# Side-chain swaps in a nanobody against a trigger factor domain

The target was the FKBP-type PPIase domain of trigger factor from Rickettsia peacockii.

Target sequence: GDQVTIDAIGYIKEKAFEDGKLNDFKVIIGSNALIPGFEKQLIGSKTGSEVDVNVTFPENYHAKDLAGKDARFVVQIKAVHTAEPT

Starting nanobody (VHH), numbered sequentially along the chain: QVQLVESGGGLVQPGGSLRLSCAASGFSLLDVNVAYAGWFRQAPGQGLEAVAAISRSGSRTYYADSVKGRFTISRDNSKNTLYLQMNSLRAEDTAVYYCAAISGLYIDLLRAVLYWGQGTLVTVSS

Predicted starting complex, target first:
Amino acid sequence: GDQVTIDAIGYIKEKAFEDGKLNDFKVIIGSNALIPGFEKQLIGSKTGSEVDVNVTFPENYHAKDLAGKDARFVVQIKAVHTAEPT
Amino acid sequence: QVQLVESGGGLVQPGGSLRLSCAASGFSLLDVNVAYAGWFRQAPGQGLEAVAAISRSGSRTYYADSVKGRFTISRDNSKNTLYLQMNSLRAEDTAVYYCAAISGLYIDLLRAVLYWGQGTLVTVSS
Repeated sequence: GDQVTIDAIGYIKEKAFEDGKLNDFKVIIGSNALIPGFEKQLIGSKTGSEVDVNVTFPENYHAKDLAGKDARFVVQIKAVHTAEPT
Repeated sequence: QVQLVESGGGLVQPGGSLRLSCAASGFSLLDVNVAYAGWFRQAPGQGLEAVAAISRSGSRTYYADSVKGRFTISRDNSKNTLYLQMNSLRAEDTAVYYCAAISGLYIDLLRAVLYWGQGTLVTVSS
């Protein structure tokens, strides 16, 4: 899978939440380690672009105050490393 | 250099108490990417189990059902240090305990670990 380096700020009901902030965070596309739907919305992103990522936290998520809630992440794409750029 | 160094493990009788400490160096437990600091354990022949985690502000805690009411996680941000108070210990608590710096956005706590400690052995036996 491709690697994407991002900054992000997550919002629930238009209010930023602490667990949703990331800086220079590396995402491996296809790892399936992140909240469902997050990685897929980064596919095809280009360095320097801003992407809105909309996800729902799983009902069984370990943070009880986030479980089942819809979140919007404003994501800045800082770098993209692809396996096929030749 | 990033390090997490656990201390406080050892041999204790059932019903006893231990307090584990974890000192972080080379990074801050308040780093924006460290959403939680926590403890995992691995008993002989078992996989890793998340034991407890505490959020950066201290406002959120997680405890495994097997330890709830007996263990208390805490942090001292001025010392860049994480603690686990373990009371009413049982033989099944015997494990290597690992300190971990944990990110947000991962589907589960184990996959979210950014940095691991080396582990400290806790043995609960008569």

All structures and outcomes here were computed from models of the interface, not measured.

## Round 1: S103V

The CDR3 swap S103V gave a predicted gain over the starting design. Serine had only grazed target L22 and F25, whereas valine rested against the F25 ring. A small hydrophobic group probably suited this aromatic surface better than a hydroxyl did. Binder L105 also gained contact with target F57 and a backbone hydrogen bond to target Y61, while binder R60 settled against target D19. This design became the baseline.

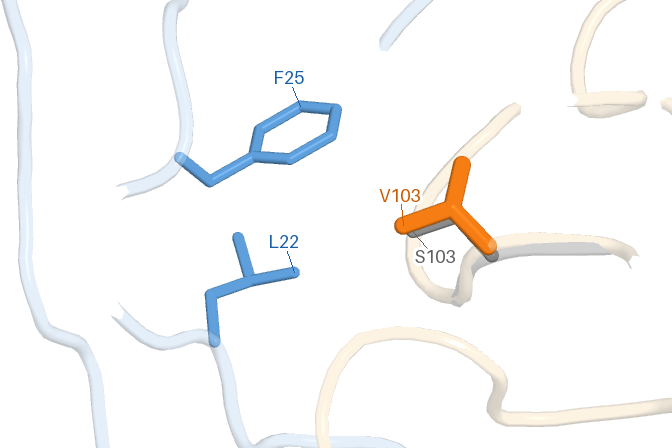
S103V beside target L22 and F25, with the old side chain in gray, the new one in orange and target residues in blue. Throughout, dashed lines are the polar contacts of just the one model drawn; the description keeps to bonds found in a majority of the models.

## Round 2: V32L/L105F

Predicted affinity was much lower with V32L/L105F, and the pair was dropped. In CDR1, L32 kept valine's contacts with target K21 and N23 and added L22. In CDR3, L105 had occupied a hydrophobic pocket formed by target L22, I35, F38, F57 and F73. Phenylalanine lay against target G20, L22 and F73 instead and lost the backbone hydrogen bond to Y61. The rigid ring may have fitted the pocket poorly, although neither swap was tested alone.

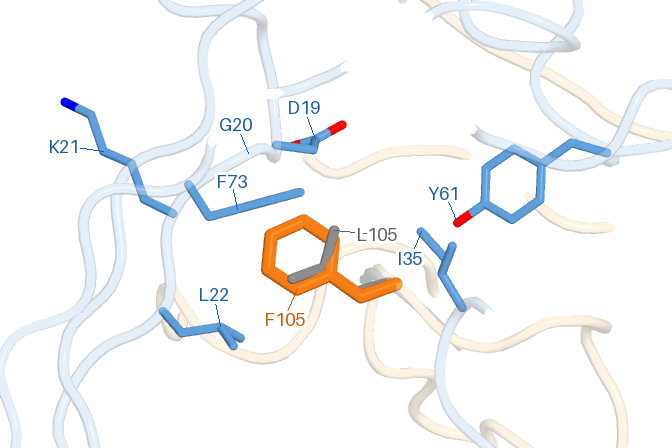
L105F among target residues including G20, L22, I35, Y61 and F73.

## Round 3: L114S

The calculation strongly disfavored L114S, so leucine stayed. This CDR3 residue had merely brushed target F25, and serine made no lasting contact, a difference too small to explain the result. However, binder L105 lost its contact with target F57 and its hydrogen bond to target Y61. Leucine may therefore have supported the shape of the loop from the edge of the interface.

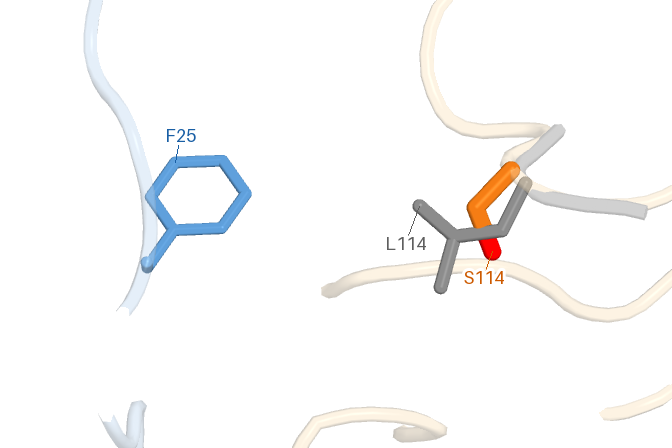
L114S near target F25.

## Round 4: N33S/G104K

N33S/G104K brought a large predicted loss and was set aside. In CDR1, serine preserved asparagine's hydrogen bond to the backbone of target N23. In CDR3, glycine had scarcely reached target D19, while lysine lay along D19 and L22 and hydrogen-bonded to the backbone of target E18 and K21. Meanwhile, binder R56 and S57 lost their hydrogen bonds to target E18. The long side chain may have made its contacts at the expense of CDR2, though a cost from N33S could not be excluded.

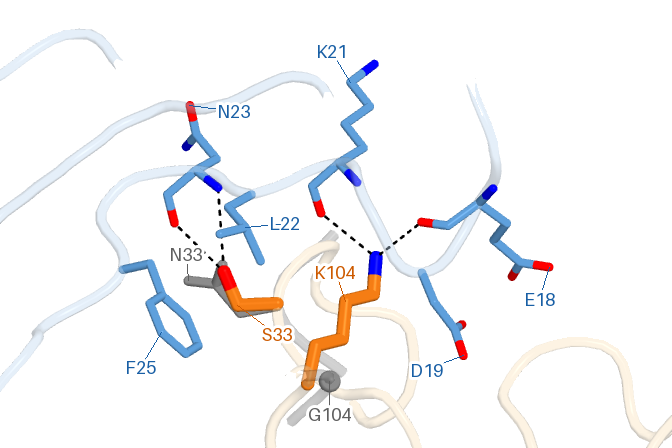
G104K and N33S with target E18, D19, K21, L22, N23 and F25.

## Round 5: N33E

N33E was predicted to be very harmful, and the baseline stood. The CDR1 asparagine had hydrogen-bonded to the backbone of target N23, a residue that glutamate only skimmed. Glutamate is longer as well as charged, and its reach probably made it a poor match for a backbone group so close by.

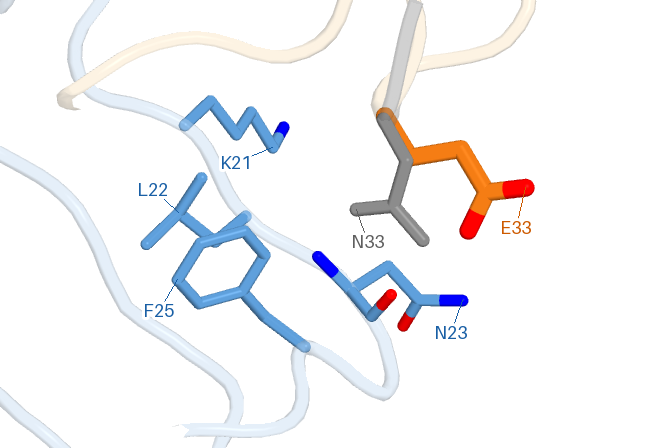
N33E beside target K21, L22, N23 and F25.

## Round 6: L109S

With L109S in CDR3, predicted affinity was lower. Leucine had leaned on target H62, but serine hardly reached it, and binder Y36 lost its contact with that histidine too. A new hydrogen bond from the backbone of binder Y106 to target H62 did not compensate. Covering the ring with a sizeable nonpolar group appeared to be worth more, and L109 was retained.

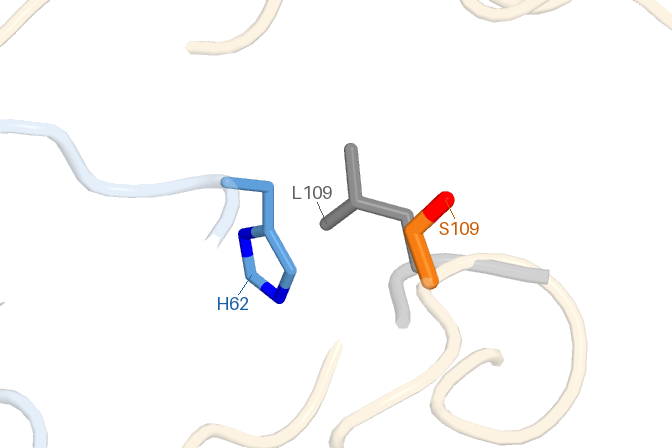
L109S next to target H62.

## Round 7: L105G/I107T

The CDR3 pair L105G/I107T was heavily disfavored by the calculation and went no further. Glycine kept the backbone hydrogen bonds to target I35 and Y61 but left the hydrophobic pocket empty. Threonine likewise kept the backbone bond to target A33 while giving up isoleucine's packing against target A33 and L34. Taken together, the swaps suggested that backbone pairing needed the support of buried nonpolar side chains.

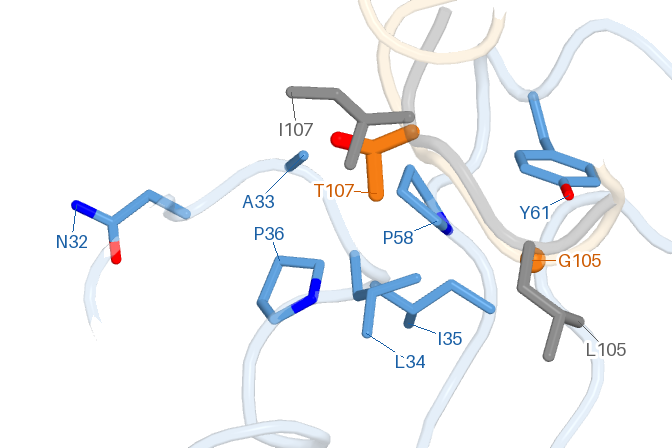
L105G and I107T with target residues including A33, L34, I35 and Y61.

## Round 8: G104N/Y106N

A predicted loss followed G104N/Y106N, and neither CDR3 swap was kept. Unlike glycine, N104 pressed against target D19 and hydrogen-bonded to the backbone of target K21. N106 exchanged tyrosine's contacts with target F25, A33 and L34 for hydrogen bonds to target Y61 and H62. Binder Y36 also let go of target D19, and binder S57 lost its bond to target E18. Polar groups must shed water to bind, so the new bonds may have returned too little to cover these losses.

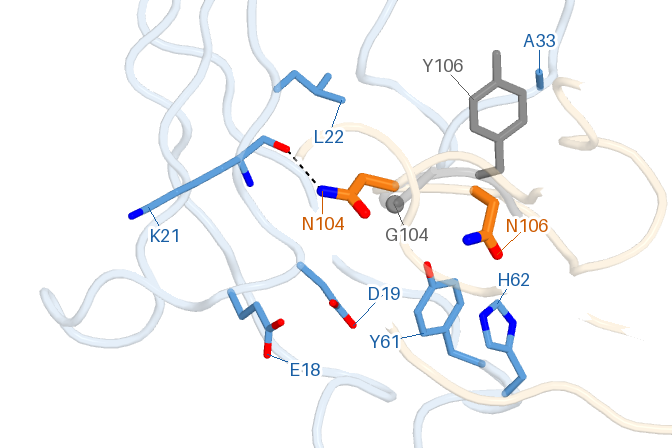
Y106N and G104N with target residues including D19, K21, A33, Y61 and H62.

## Round 9: A35P/D108N

A35P/D108N produced a large predicted loss and was discarded. Neither A35 in CDR1 nor D108 in CDR3 had held a consistent contact with the target. The variant could not be placed reliably, so its contacts offered no explanation. Proline restricts the backbone and might have distorted CDR1, but either swap could have been responsible.

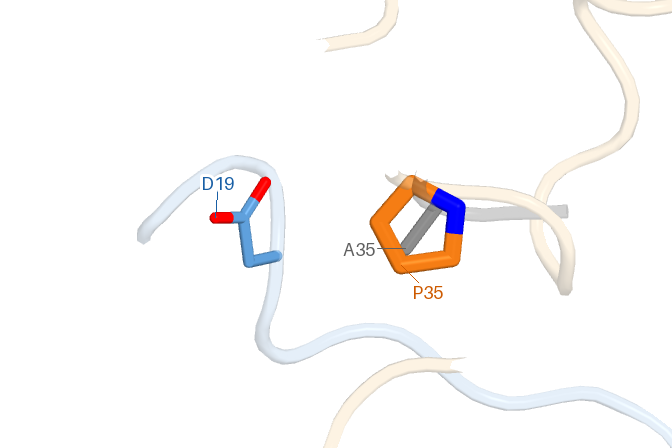
A35P near target D19.

## Round 10: N33D/I107T

Predicted affinity fell sharply with N33D/I107T, leaving the baseline unchanged. Aspartate maintained the hydrogen bond to the backbone of target N23 and added close contact with that residue. Threonine again preserved the backbone bond to target A33 but lost the packing against target A33 and L34. This pointed to a need for a hydrophobic side chain at binder position 107, although the new charge in CDR1 may also have carried a cost.

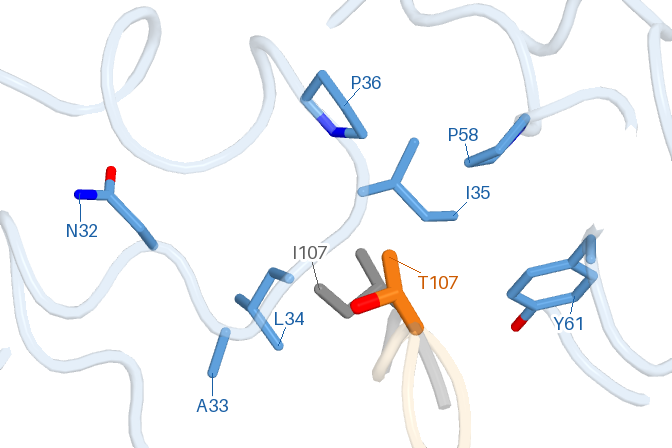
I107T beside target residues including A33, L34, I35 and P36.

## Round 11: L105I

L105I was predicted to be harmless but offered no clear gain, so the baseline kept leucine. Isoleucine still met target L22, F38 and F73 and held the backbone bond to I35. It gained target L34 while losing packing against I35 and F57 and the bond to Y61. The pocket seemed able to accept different branching in an aliphatic side chain of the same size.

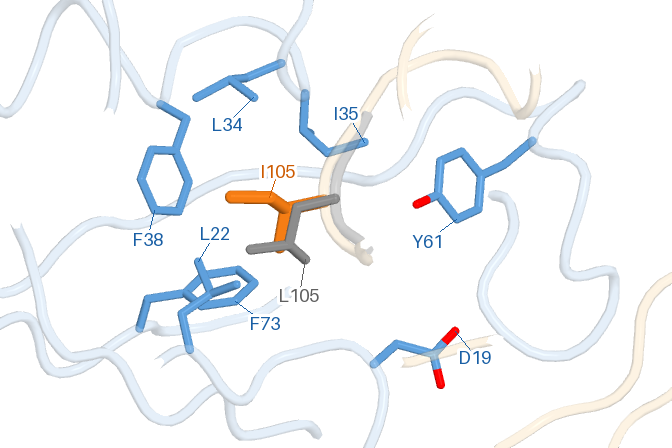
L105I among target residues including L22, L34, I35, F38 and F73.

## Round 12: R60D/R111Y

The calculation disfavored R60D/R111Y, and both arginines stayed. In CDR2, R60 had formed salt bridges with target D19 and D65 and lain against L66. Aspartate put a negative charge beside those same carboxylates. In CDR3, R111 had only glancing contact with target N32 and A33, and tyrosine had none that persisted. Turning attraction into repulsion at position 60 was the likelier cause, though it was not isolated.

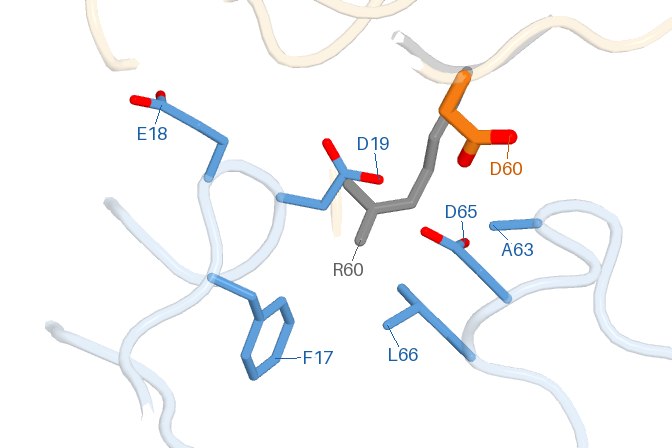
R60D facing target residues including D19, D65 and L66.

## Round 13: A35G

On its own, A35G was predicted to be harmful and was not adopted. The CDR1 alanine had no stable target contact, and glycine only brushed target D19. Larger changes appeared at binder L105, which lost target F38 and F57 and its bond to target Y61. The alanine methyl group may have helped to organize the binder's loops, an effect that flexible glycine could not reproduce.

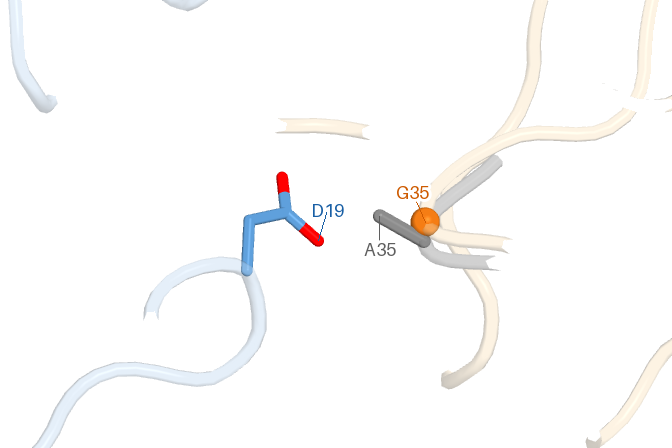
A35G near target D19.

## Round 14: Y106V

Y106V led to much lower predicted affinity, so tyrosine remained in CDR3. Its ring had spanned target F25, A33 and L34. The modelled valine complex was too uncertain for new contacts to be read. Valine is hydrophobic but short, and it plausibly could not cover the same broad patch.

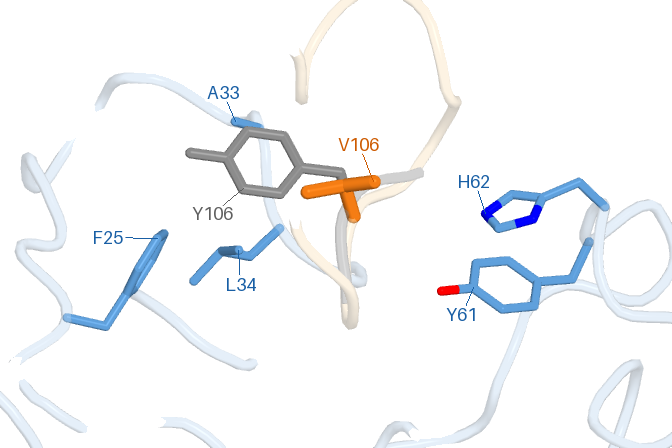
Y106V with target F25, A33, L34, Y61 and H62.

## Round 15: V103I/L105Y

V103I/L105Y was strongly disfavored by the calculation and was left behind. Isoleucine met target F25 as valine had. Tyrosine hydrogen-bonded to the backbone of target G20 but lacked leucine's contacts with target F38, F57 and Y61, and binder Y36 lost its hold on target D19. The resemblance to the L105F variant suggested that aromatic rings fitted this pocket poorly, although each had come with another swap.

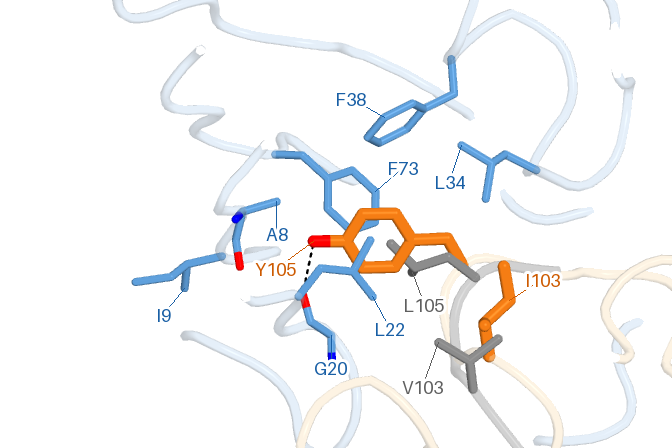
L105Y and V103I with target residues including G20, L22, F38 and F73.

## Round 16: L30E/A35G

The CDR1 pair L30E/A35G gave a large predicted loss, and the baseline held. Neither position engaged the target consistently before or after. Elsewhere, binder R56 traded a hydrogen bond to the backbone of target E18 for a salt bridge with target D19, while binder Y36 lost contact with D19. The effect was presumably indirect. A35G alone had been less damaging, which suggested that L30E added a penalty.

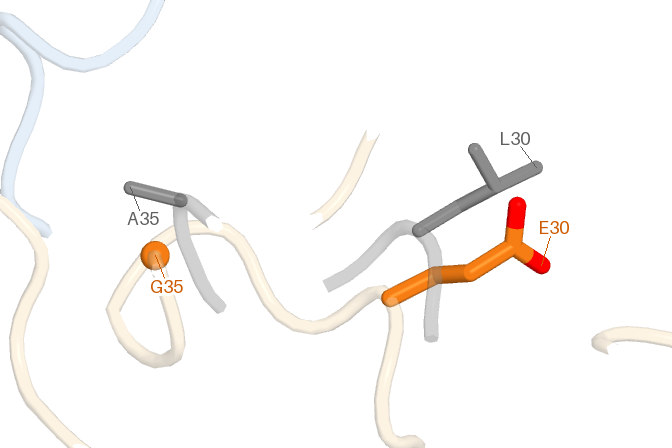
A35G and L30E, with no target residue near enough to be drawn.

## Round 17: V32T/R111D

Predicted affinity was higher with V32T/R111D. Threonine, similar to valine in shape, kept the CDR1 contacts with target K21 and N23 and added L22. In CDR3, aspartate gave up arginine's faint contacts with target N32 and A33, and binder I107 gained contact with target P36. A hydroxyl may have suited the partly polar surroundings of binder position 32, but the benefit could not be assigned to either swap. Both joined S103V in the baseline.

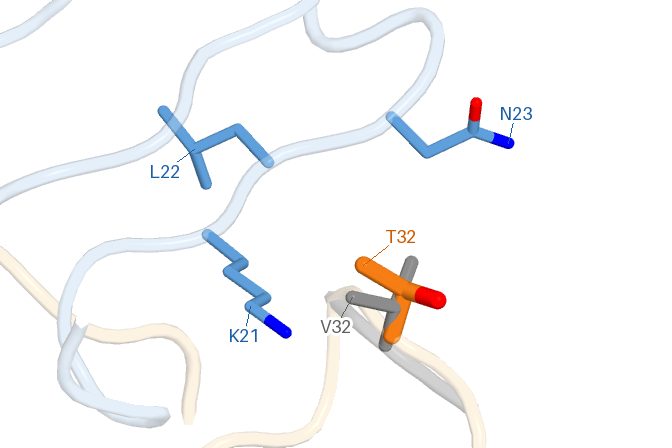
V32T beside target K21, L22 and N23.

## Round 18: G104D

G104D registered a predicted loss against the new baseline, so glycine stayed. It had lain just within reach of target D19 and Y61. Aspartate formed a hydrogen bond to Y61, but binder Y36 lost its bond to target D19, and both Y36 and binder R60 lost packing against that residue. Since the lysine and asparagine variants had also disturbed contacts around target E18 and D19, crowding seemed a more general explanation than charge.

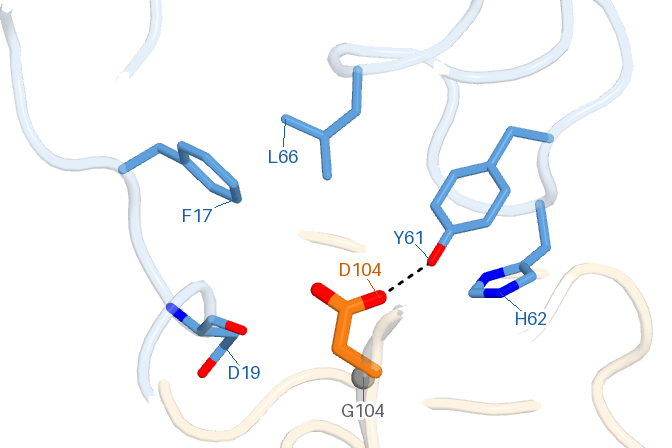
G104D with target F17, D19, Y61, H62 and L66.

## Round 19: R56H

The CDR2 swap R56H yielded a large predicted gain and entered the baseline. Arginine and histidine each made only slight contact with target E18, so the direct contacts did not explain the result. Elsewhere, binder N33 gained contact with target F25, binder A35 with target D19, and binder R60 with target A63. The more compact histidine may have allowed the neighboring loops to sit closer.

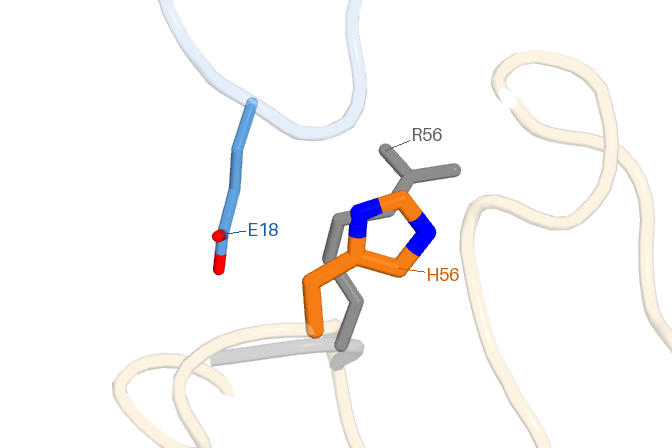
R56H near target E18.

## The final design: V32T/R56H/S103V/R111D

The best design overall carried V32T/R56H/S103V/R111D. Its predicted affinity was much higher than that of the starting nanobody, and its interface was modelled with confidence.

Final sequence: QVQLVESGGGLVQPGGSLRLSCAASGFSLLDTNVAYAGWFRQAPGQGLEAVAAISHSGSRTYYADSVKGRFTISRDNSKNTLYLQMNSLRAEDTAVYYCAAIVGLYIDLLDAVLYWGQGTLVTVSS

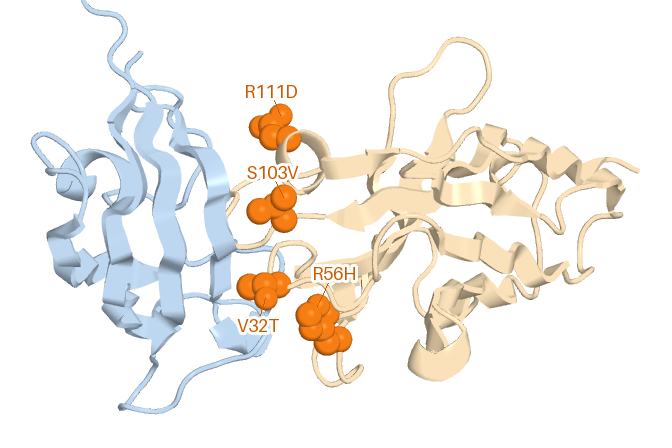
The whole final complex, with the target in pale blue, the binder in pale orange and the side chains that differ from the start as orange spheres.

## What this target wants from a binder

The predictions favored a hydrophobic CDR3 whose backbone paired with target A33 and I35. At binder position 105, leucine or isoleucine suited the pocket around target L22, F38 and F73. Around it, the preferred binder residues were V103 against target F25, the broad ring of Y106 across target F25, A33 and L34, I107 along target A33 to P36, and L109 against target H62.

At the polar rim, the favored design directed binder R60 toward target D19 and D65, binder Y36 toward target D19, and binder S55, S57 and S59 toward target E18, although Y36 and these serines were never varied. Binder T32 and N33 lay along target N23. Histidine was strongly preferred to arginine at binder position 56 despite making little contact.

The calculations argued against shrinking binder Y106 or L109, lengthening N33 to glutamate, or giving G104 a side chain. On the weaker evidence of paired swaps, they also disfavored glycine or an aromatic ring at 105, threonine at 107 and a negative charge at 60. Binder A35 and L114 were best left in place, probably because they supported the loops that carried the interface.